# Fitting a minibinder to a DUF1285 protein

A helix of the target, a bacterial DUF1285 domain-containing protein, presents a phenylalanine amid methionines and leucines. This hydrophobic patch, bordered by charged residues, is the site for a 65-residue minibinder. All structures and binding outcomes here come from prediction, and none from measurement.

Target sequence: MVYTPPPELAGLSLAQIAEQIEARKLPPVEQWTPEQTGESHMQIQEDGTWLHEGSPISRPAMVRAFAGLLRREDGGGHWLVTPFQKLSIEVEDACFIATDVSETEGNLAFRINTDELVVAGPDNPIRAAGDAEKPRLYVHVRRGCEARLNRSTYEQLAQIALENGEDWSVTSGGERFSLLPA

Starting binder: MTIKKAVEILKEAGFSDEDILDILEDSDPESLKKLIKFFNGKEIEIEFPSEEDFEKEVEEYKKSQ

Predicted complex (target, then binder):
Amino acid sequence: MVYTPPPELAGLSLAQIAEQIEARKLPPVEQWTPEQTGESHMQIQEDGTWLHEGSPISRPAMVRAFAGLLRREDGGGHWLVTPFQKLSIEVEDACFIATDVSETEGNLAFRINTDELVVAGPDNPIRAAGDAEKPRLYVHVRRGCEARLNRSTYEQLAQIALENGEDWSVTSGGERFSLLPA
Amino acid sequence: MTIKKAVEILKEAGFSDEDILDILEDSDPESLKKLIKFFNGKEIEIEFPSEEDFEKEVEEYKKSQ
């Protein structure tokens, strides 16, 4: 049996998007207080590739499963958190890559490189960073971890902002997000 | 070691039932052995016979769910 990719984001209604988000059963990382700390010897590269001891983790289900254990702490460090241990993981830019975006019913839904969906809003804000020469956009996924928009997703979101006819902003979840770096 | 033992190790590592099923569908004997070794912290002799027998064990596990 091989992995079956999810349906295209553009073909989904908001109700279908919400249903898929609810179906994702994440490990309850928030409930765990591991007593052991260590290193995972893993890295998430800027392009979203996961490495373990320098070798790519290429299997999507493994990446998706490991990604369910991710937590970013207030000091900026990233961890894989299990019931018994907390393992540091190096992240070059962001934990995830947003690979597609769709606007429906006043909301922006992002597809993440783990095939998960995120609807931007107060709990999943869009954040602009970088500068005019190298702009970067992020959307919060969970537990302090963000997805960096890839180039095509960035361009789609910028076009949505232009169609709004306003100051480089978009609206989702009833909240307005500026696409201008602070 | 059987698929059931591998699943027990993954559950103790915190993976959800859905993620464990996805891992089993996506894995072969070697990739699963590496994953189990990562979380178990000990060298474990994992006895998955052939890829064909591995796939049969995975299907049997899925039916028991």

That phenylalanine, target F66, meets L35, F38 and F39 from the binder's third helix. Binder F15, in a loop, rests against target A65 and L69, while I23 in the binder's second helix also touches A65. Two salt bridges join binder D19 to target R24 and binder D28 to target R59.

Each candidate adds one mutation to the baseline, the best design so far, and is compared with it.

## 1. F15D

F15D is predicted to be damaging. The phenylalanine in the binder's loop covers target A65 and L69, whereas aspartate finds no lasting partner. A short, charged side chain is probably a poor match for this nonpolar surface. The starting design remains the baseline.

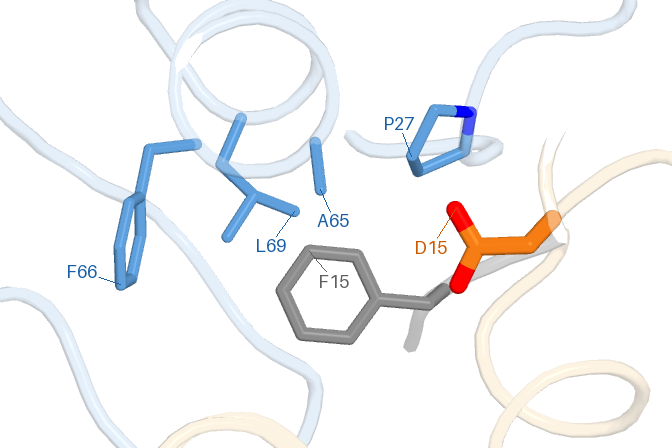
F15D is shown with the old side chain in gray, the new one in orange, and target P27, A65, F66 and L69 in blue. Here and below, any dashes link polar atoms that lie close in one sampled model; the text follows the consensus of the predictions, so the two can differ.

## 2. G14L

The neighboring loop mutation, G14L, is predicted to be harmful. Glycine only grazes target P27, W32 and P83, and leucine makes no stable contact at all. The added bulk earns nothing and may restrict the loop's shape, so glycine stays.

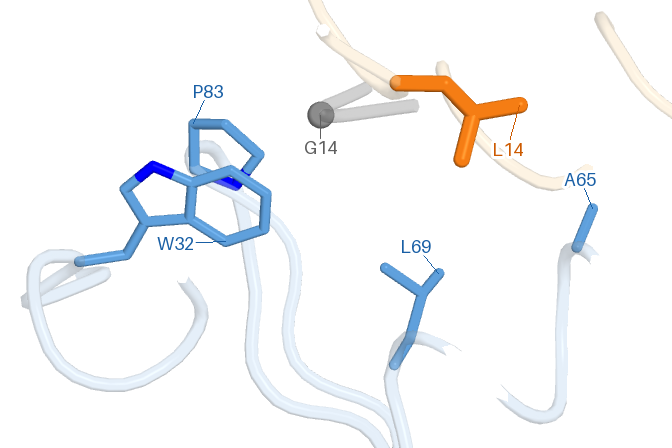
G14L is shown with target W32, A65, L69 and P83.

## 3. F39Y

In the binder's third helix, F39Y is predicted to be damaging. Phenylalanine lies against target F66 and L69, but tyrosine merely brushes T82 and F84, although binder F38 gains contact with T82. The added hydroxyl may be hard to bury in the original hydrophobic spot. F39 is retained.

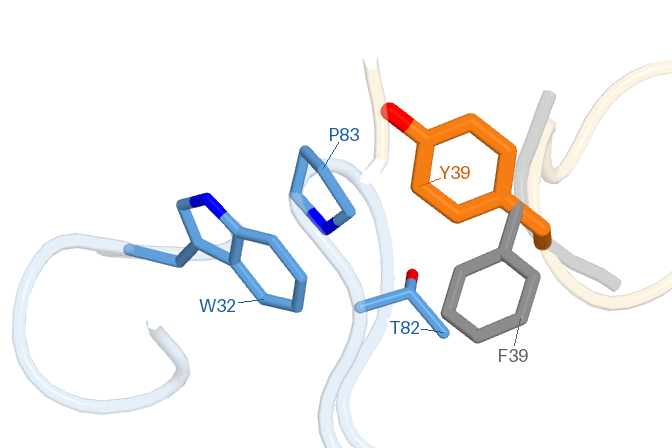
F39Y appears near target W32, T82 and P83, with the old binder overlaid on the new pose.

## 4. F38V

F38V is predicted to be advantageous and becomes the baseline. At this third-helix position, valine keeps the ring's contacts with target M42, H52 and F66 but gives up L87. Elsewhere, binder F15 reaches target F66, binder S31 meets target M62, and binder K37 forms a salt bridge with target E53. The smaller side chain plausibly lets the surrounding surfaces settle together, so an interface can gain even as the mutated residue loses a partner.

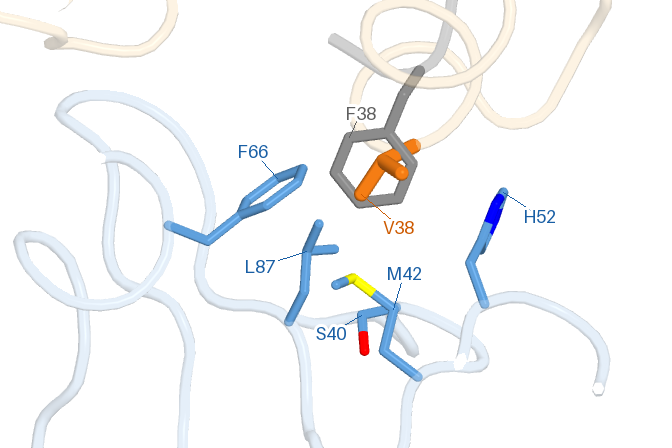
F38V is shown among target S40, M42, H52, F66 and L87.

## 5. D26Q

In the second helix, D26Q is predicted to be tolerated, with no clear gain. Both residues hydrogen-bond to the backbone of target A61 and, through their own backbone, to target R59. Glutamine leans on P60 and A61 instead of R59 and A61, and binder S16 gains a hydrogen bond to the backbone of target K25. The preserved polar contacts may explain the even result. The baseline keeps D26.

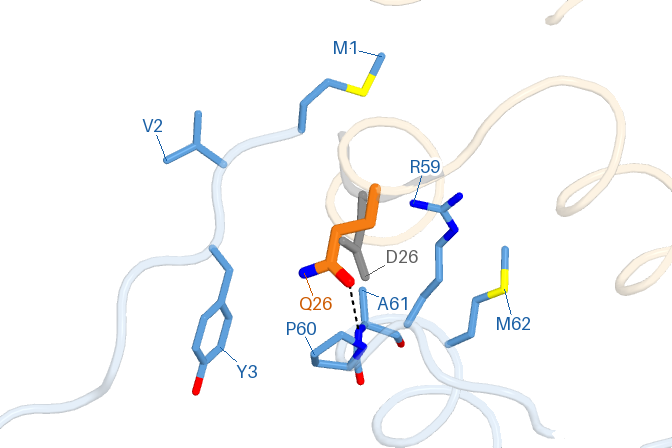
D26Q is shown with target residues including R59, P60, A61 and M62.

## 6. D26I

At the same position, D26I is predicted to be severely damaging and is discarded. Aspartate sits against target R59 and A61, but the isoleucine variant cannot be placed reliably, so its contacts are unknown. Comparison with glutamine suggests a need for a polar side chain. Target A61 lies near the start of a helix, where backbone NH groups often need an acceptor, and isoleucine's side chain has none.

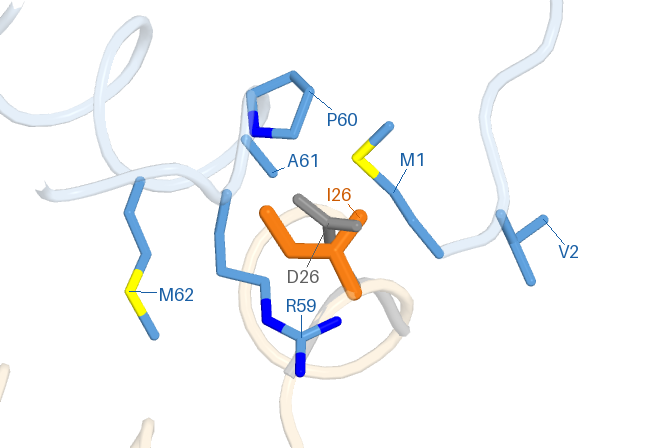
D26I is overlaid on the earlier design's pose, near target R59, P60, A61 and M62.

## 7. K37R

The third-helix mutation K37R is predicted to be harmless but brings no advantage. Arginine forms a salt bridge with target E53 just as lysine does, so either positive group appears to serve. The baseline is unchanged.

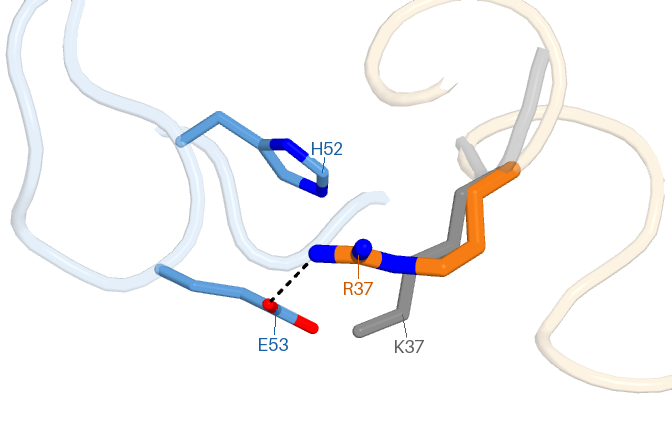
K37R is shown beside target H52 and E53.

## 8. D19W

D19W, in the second helix, is predicted to be harmful. In the baseline, aspartate pairs with target R24 and R64 and touches A65. Tryptophan spreads across R24, K25, L26, R64 and A65 and hydrogen-bonds to the K25 backbone, but cannot form salt bridges.

Other contacts rearrange: binder F15 trades target F66 for P27, binder D26 gains a salt bridge with target R59, and binder K37 loses its bridge to target E53. Broader contact apparently does not repay the lost charge pairing, and D19 stays.

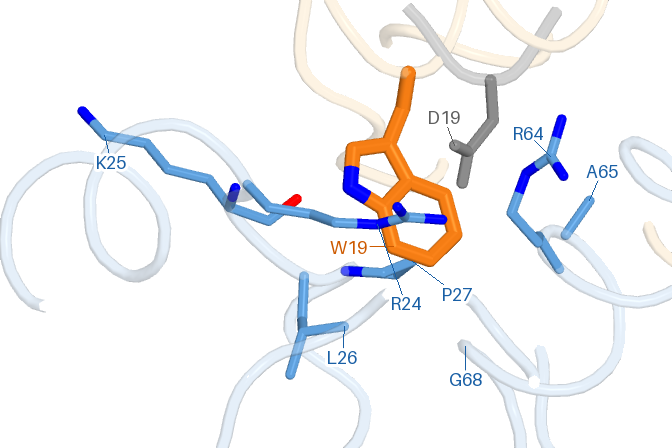
D19W is shown with target R24, K25, L26, P27, R64, A65 and G68.

## 9. D22S

One helical turn along, D22S is predicted to be tolerated, leaving the baseline as it is. Aspartate's salt bridge with target R64 gives way to a faint contact between serine and target A61. This bridge seems dispensable, perhaps because binder D19 also pairs with R64 in the baseline.

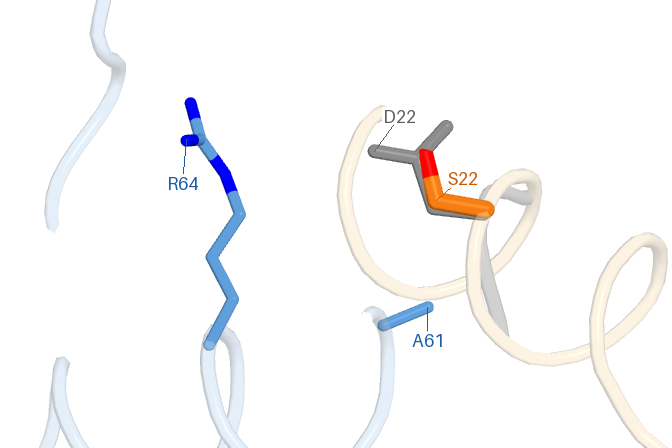
D22S is shown next to target A61 and R64.

## 10. G14I

Back in the loop, G14I is predicted to be very harmful and is not kept. Isoleucine presses against target W32 and P83, which glycine only skims. Meanwhile binder F15 loses target F66, and binder D19 loses target A65. A side chain that branches close to the backbone may strain the loop and displace its neighbors.

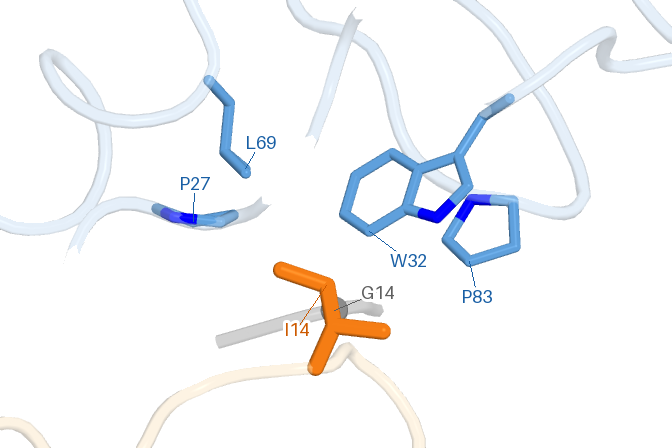
G14I is shown with target P27, W32, L69 and P83.

## 11. G14L

Made on the baseline carrying V38, G14L is again predicted to be damaging. Leucine now reaches target P28 in place of glycine's light contacts, and binder E25 picks up target M1. However, binder F15 leaves target F66 and L69, and binder D19 leaves target A65. The contacts differ from those in candidate 2, but the outcome is the same, and glycine remains.

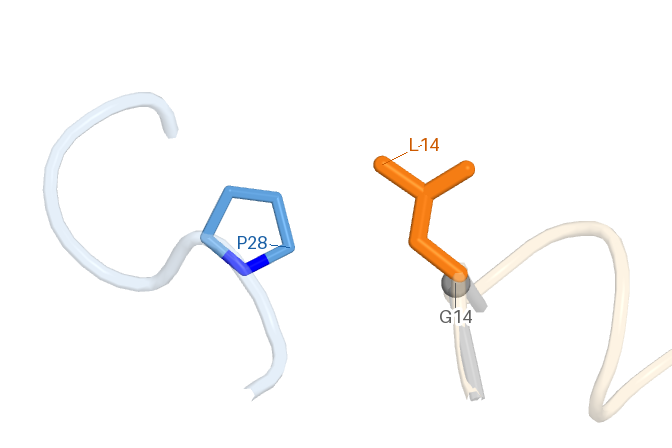
G14L appears beside target P28, with the old binder superimposed on the new pose.

## 12. G14F

G14F is predicted to be harmful and is set aside. The ring meets target P28, and the binder shifts. Binder F15, E25 and K34 gain target P27, M1 and H52, respectively, while F15 and D19 lose the same partners as in candidate 11. With leucine, isoleucine and phenylalanine all unfavorable, the loop probably depends on glycine's small size or backbone freedom.

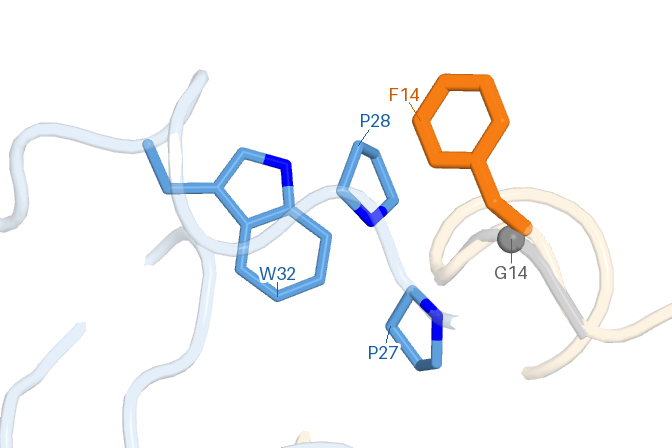
G14F appears near target P27, P28 and W32, with the old binder overlaid on the new pose.

## 13. A13G

In the first helix, A13G is predicted to be harmless, though it does not replace the baseline. Alanine's glancing contacts with target L69, T82 and P83 become equally light ones with P27, P28 and W32. Binder F15 gains target P27, binder L35 gains target A65, and binder D26 forms a salt bridge with target R59.

Binder F15 and D19 also lose the same partners as in candidates 11 and 12. Those losses alone therefore cannot explain the results at position 14.

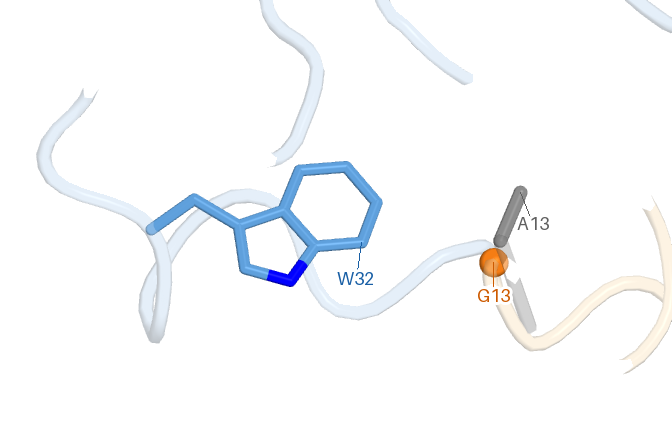
A13G appears beside target W32, with the old binder placed on the new pose.

## 14. L35M

L35M is predicted to be helpful and joins F38V in the baseline. From the third helix, leucine and methionine both nestle against target M62 and F66, so the contacts do not explain the gain. One possibility is that the flexible, unbranched methionine fits the same surface more closely.

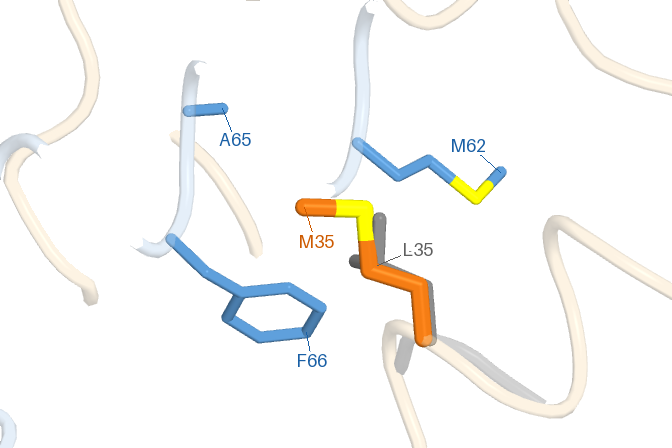
L35M is shown against target M62, A65 and F66.

## 15. K37N

On this new baseline, K37N is predicted to be tolerated, without improving it. Asparagine loses lysine's salt bridge with target E53 and holds no other contact, while binder F39 gains target L87. Either the bridge contributes little or the new contact offsets its loss. K37 is carried forward.

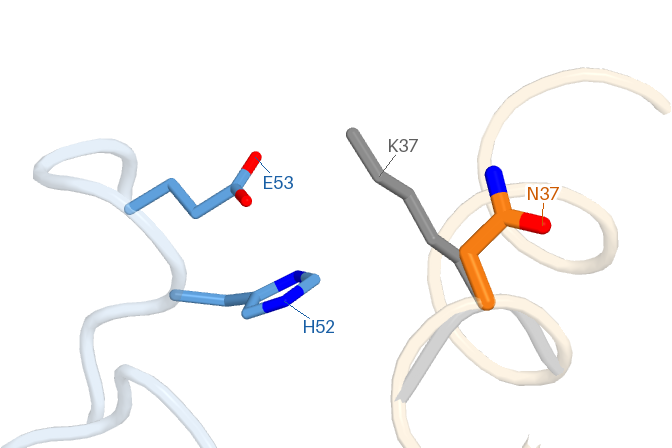
K37N is shown near target H52 and E53.

## 16. S16D

The loop mutation S16D is predicted to be damaging. Serine has no consistent partner in this baseline, and aspartate only brushes target K25, forming no salt bridge despite the opposite charges. The backbone of binder D26 gains a hydrogen bond to target R59, but binder I23 loses target M62. The cost may be indirect, through the seating of the second helix. S16 stays.

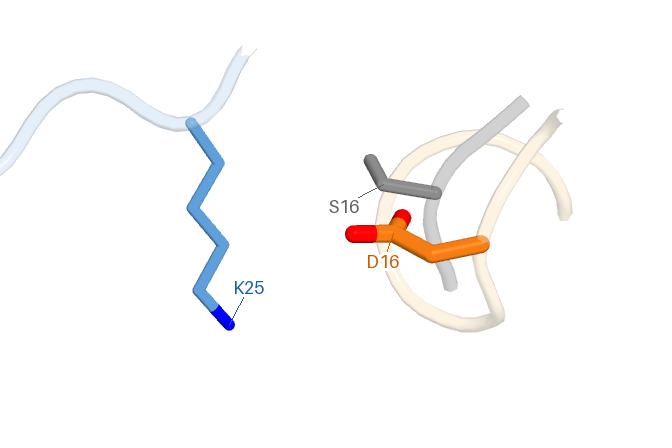
S16D is shown beside target K25.

## What this target wants from a binder

The best design is candidate 14, which carries F38V and L35M. It is predicted to be far better than the start, and its interface is modelled with confidence.

Final binder: MTIKKAVEILKEAGFSDEDILDILEDSDPESLKKMIKVFNGKEIEIEFPSEEDFEKEVEEYKKSQ

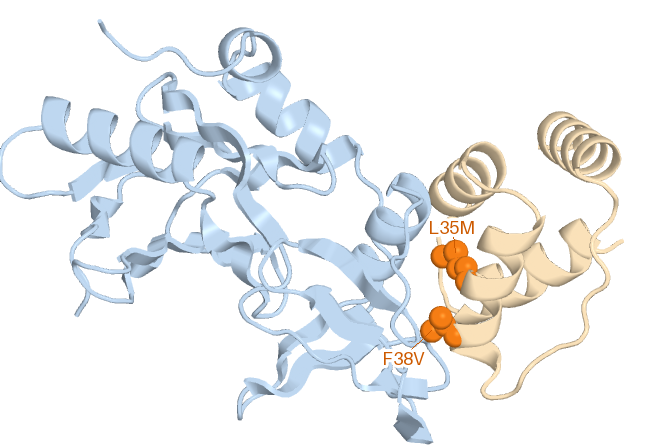
The final complex is shown with the target in pale blue, the binder in pale orange, and the side chains changed by L35M and F38V as orange spheres.

The predictions favor a hydrophobic center in which binder M35, V38 and F39 surround target F66, with binder F15 and I23 covering nearby target M62, A65 and L69. Fit appears to matter more than size: methionine is preferred to leucine at binder position 35, and valine to phenylalanine at 38.

Around that center, they favor aspartate at binder position 19, facing target R24, and a hydrogen-bond acceptor such as aspartate or glutamine at 26, facing the backbone of target A61. Binder D28 pairs with target R59, though no candidate tests it. The salt bridges from binder positions 22 and 37 can each be lost with little predicted effect.

In the binder, the predictions argue against bulky replacements for G14, aspartate at 15 or 16, tryptophan at 19 and tyrosine at 39. Isoleucine at 14 or 26 carries the largest predicted penalties.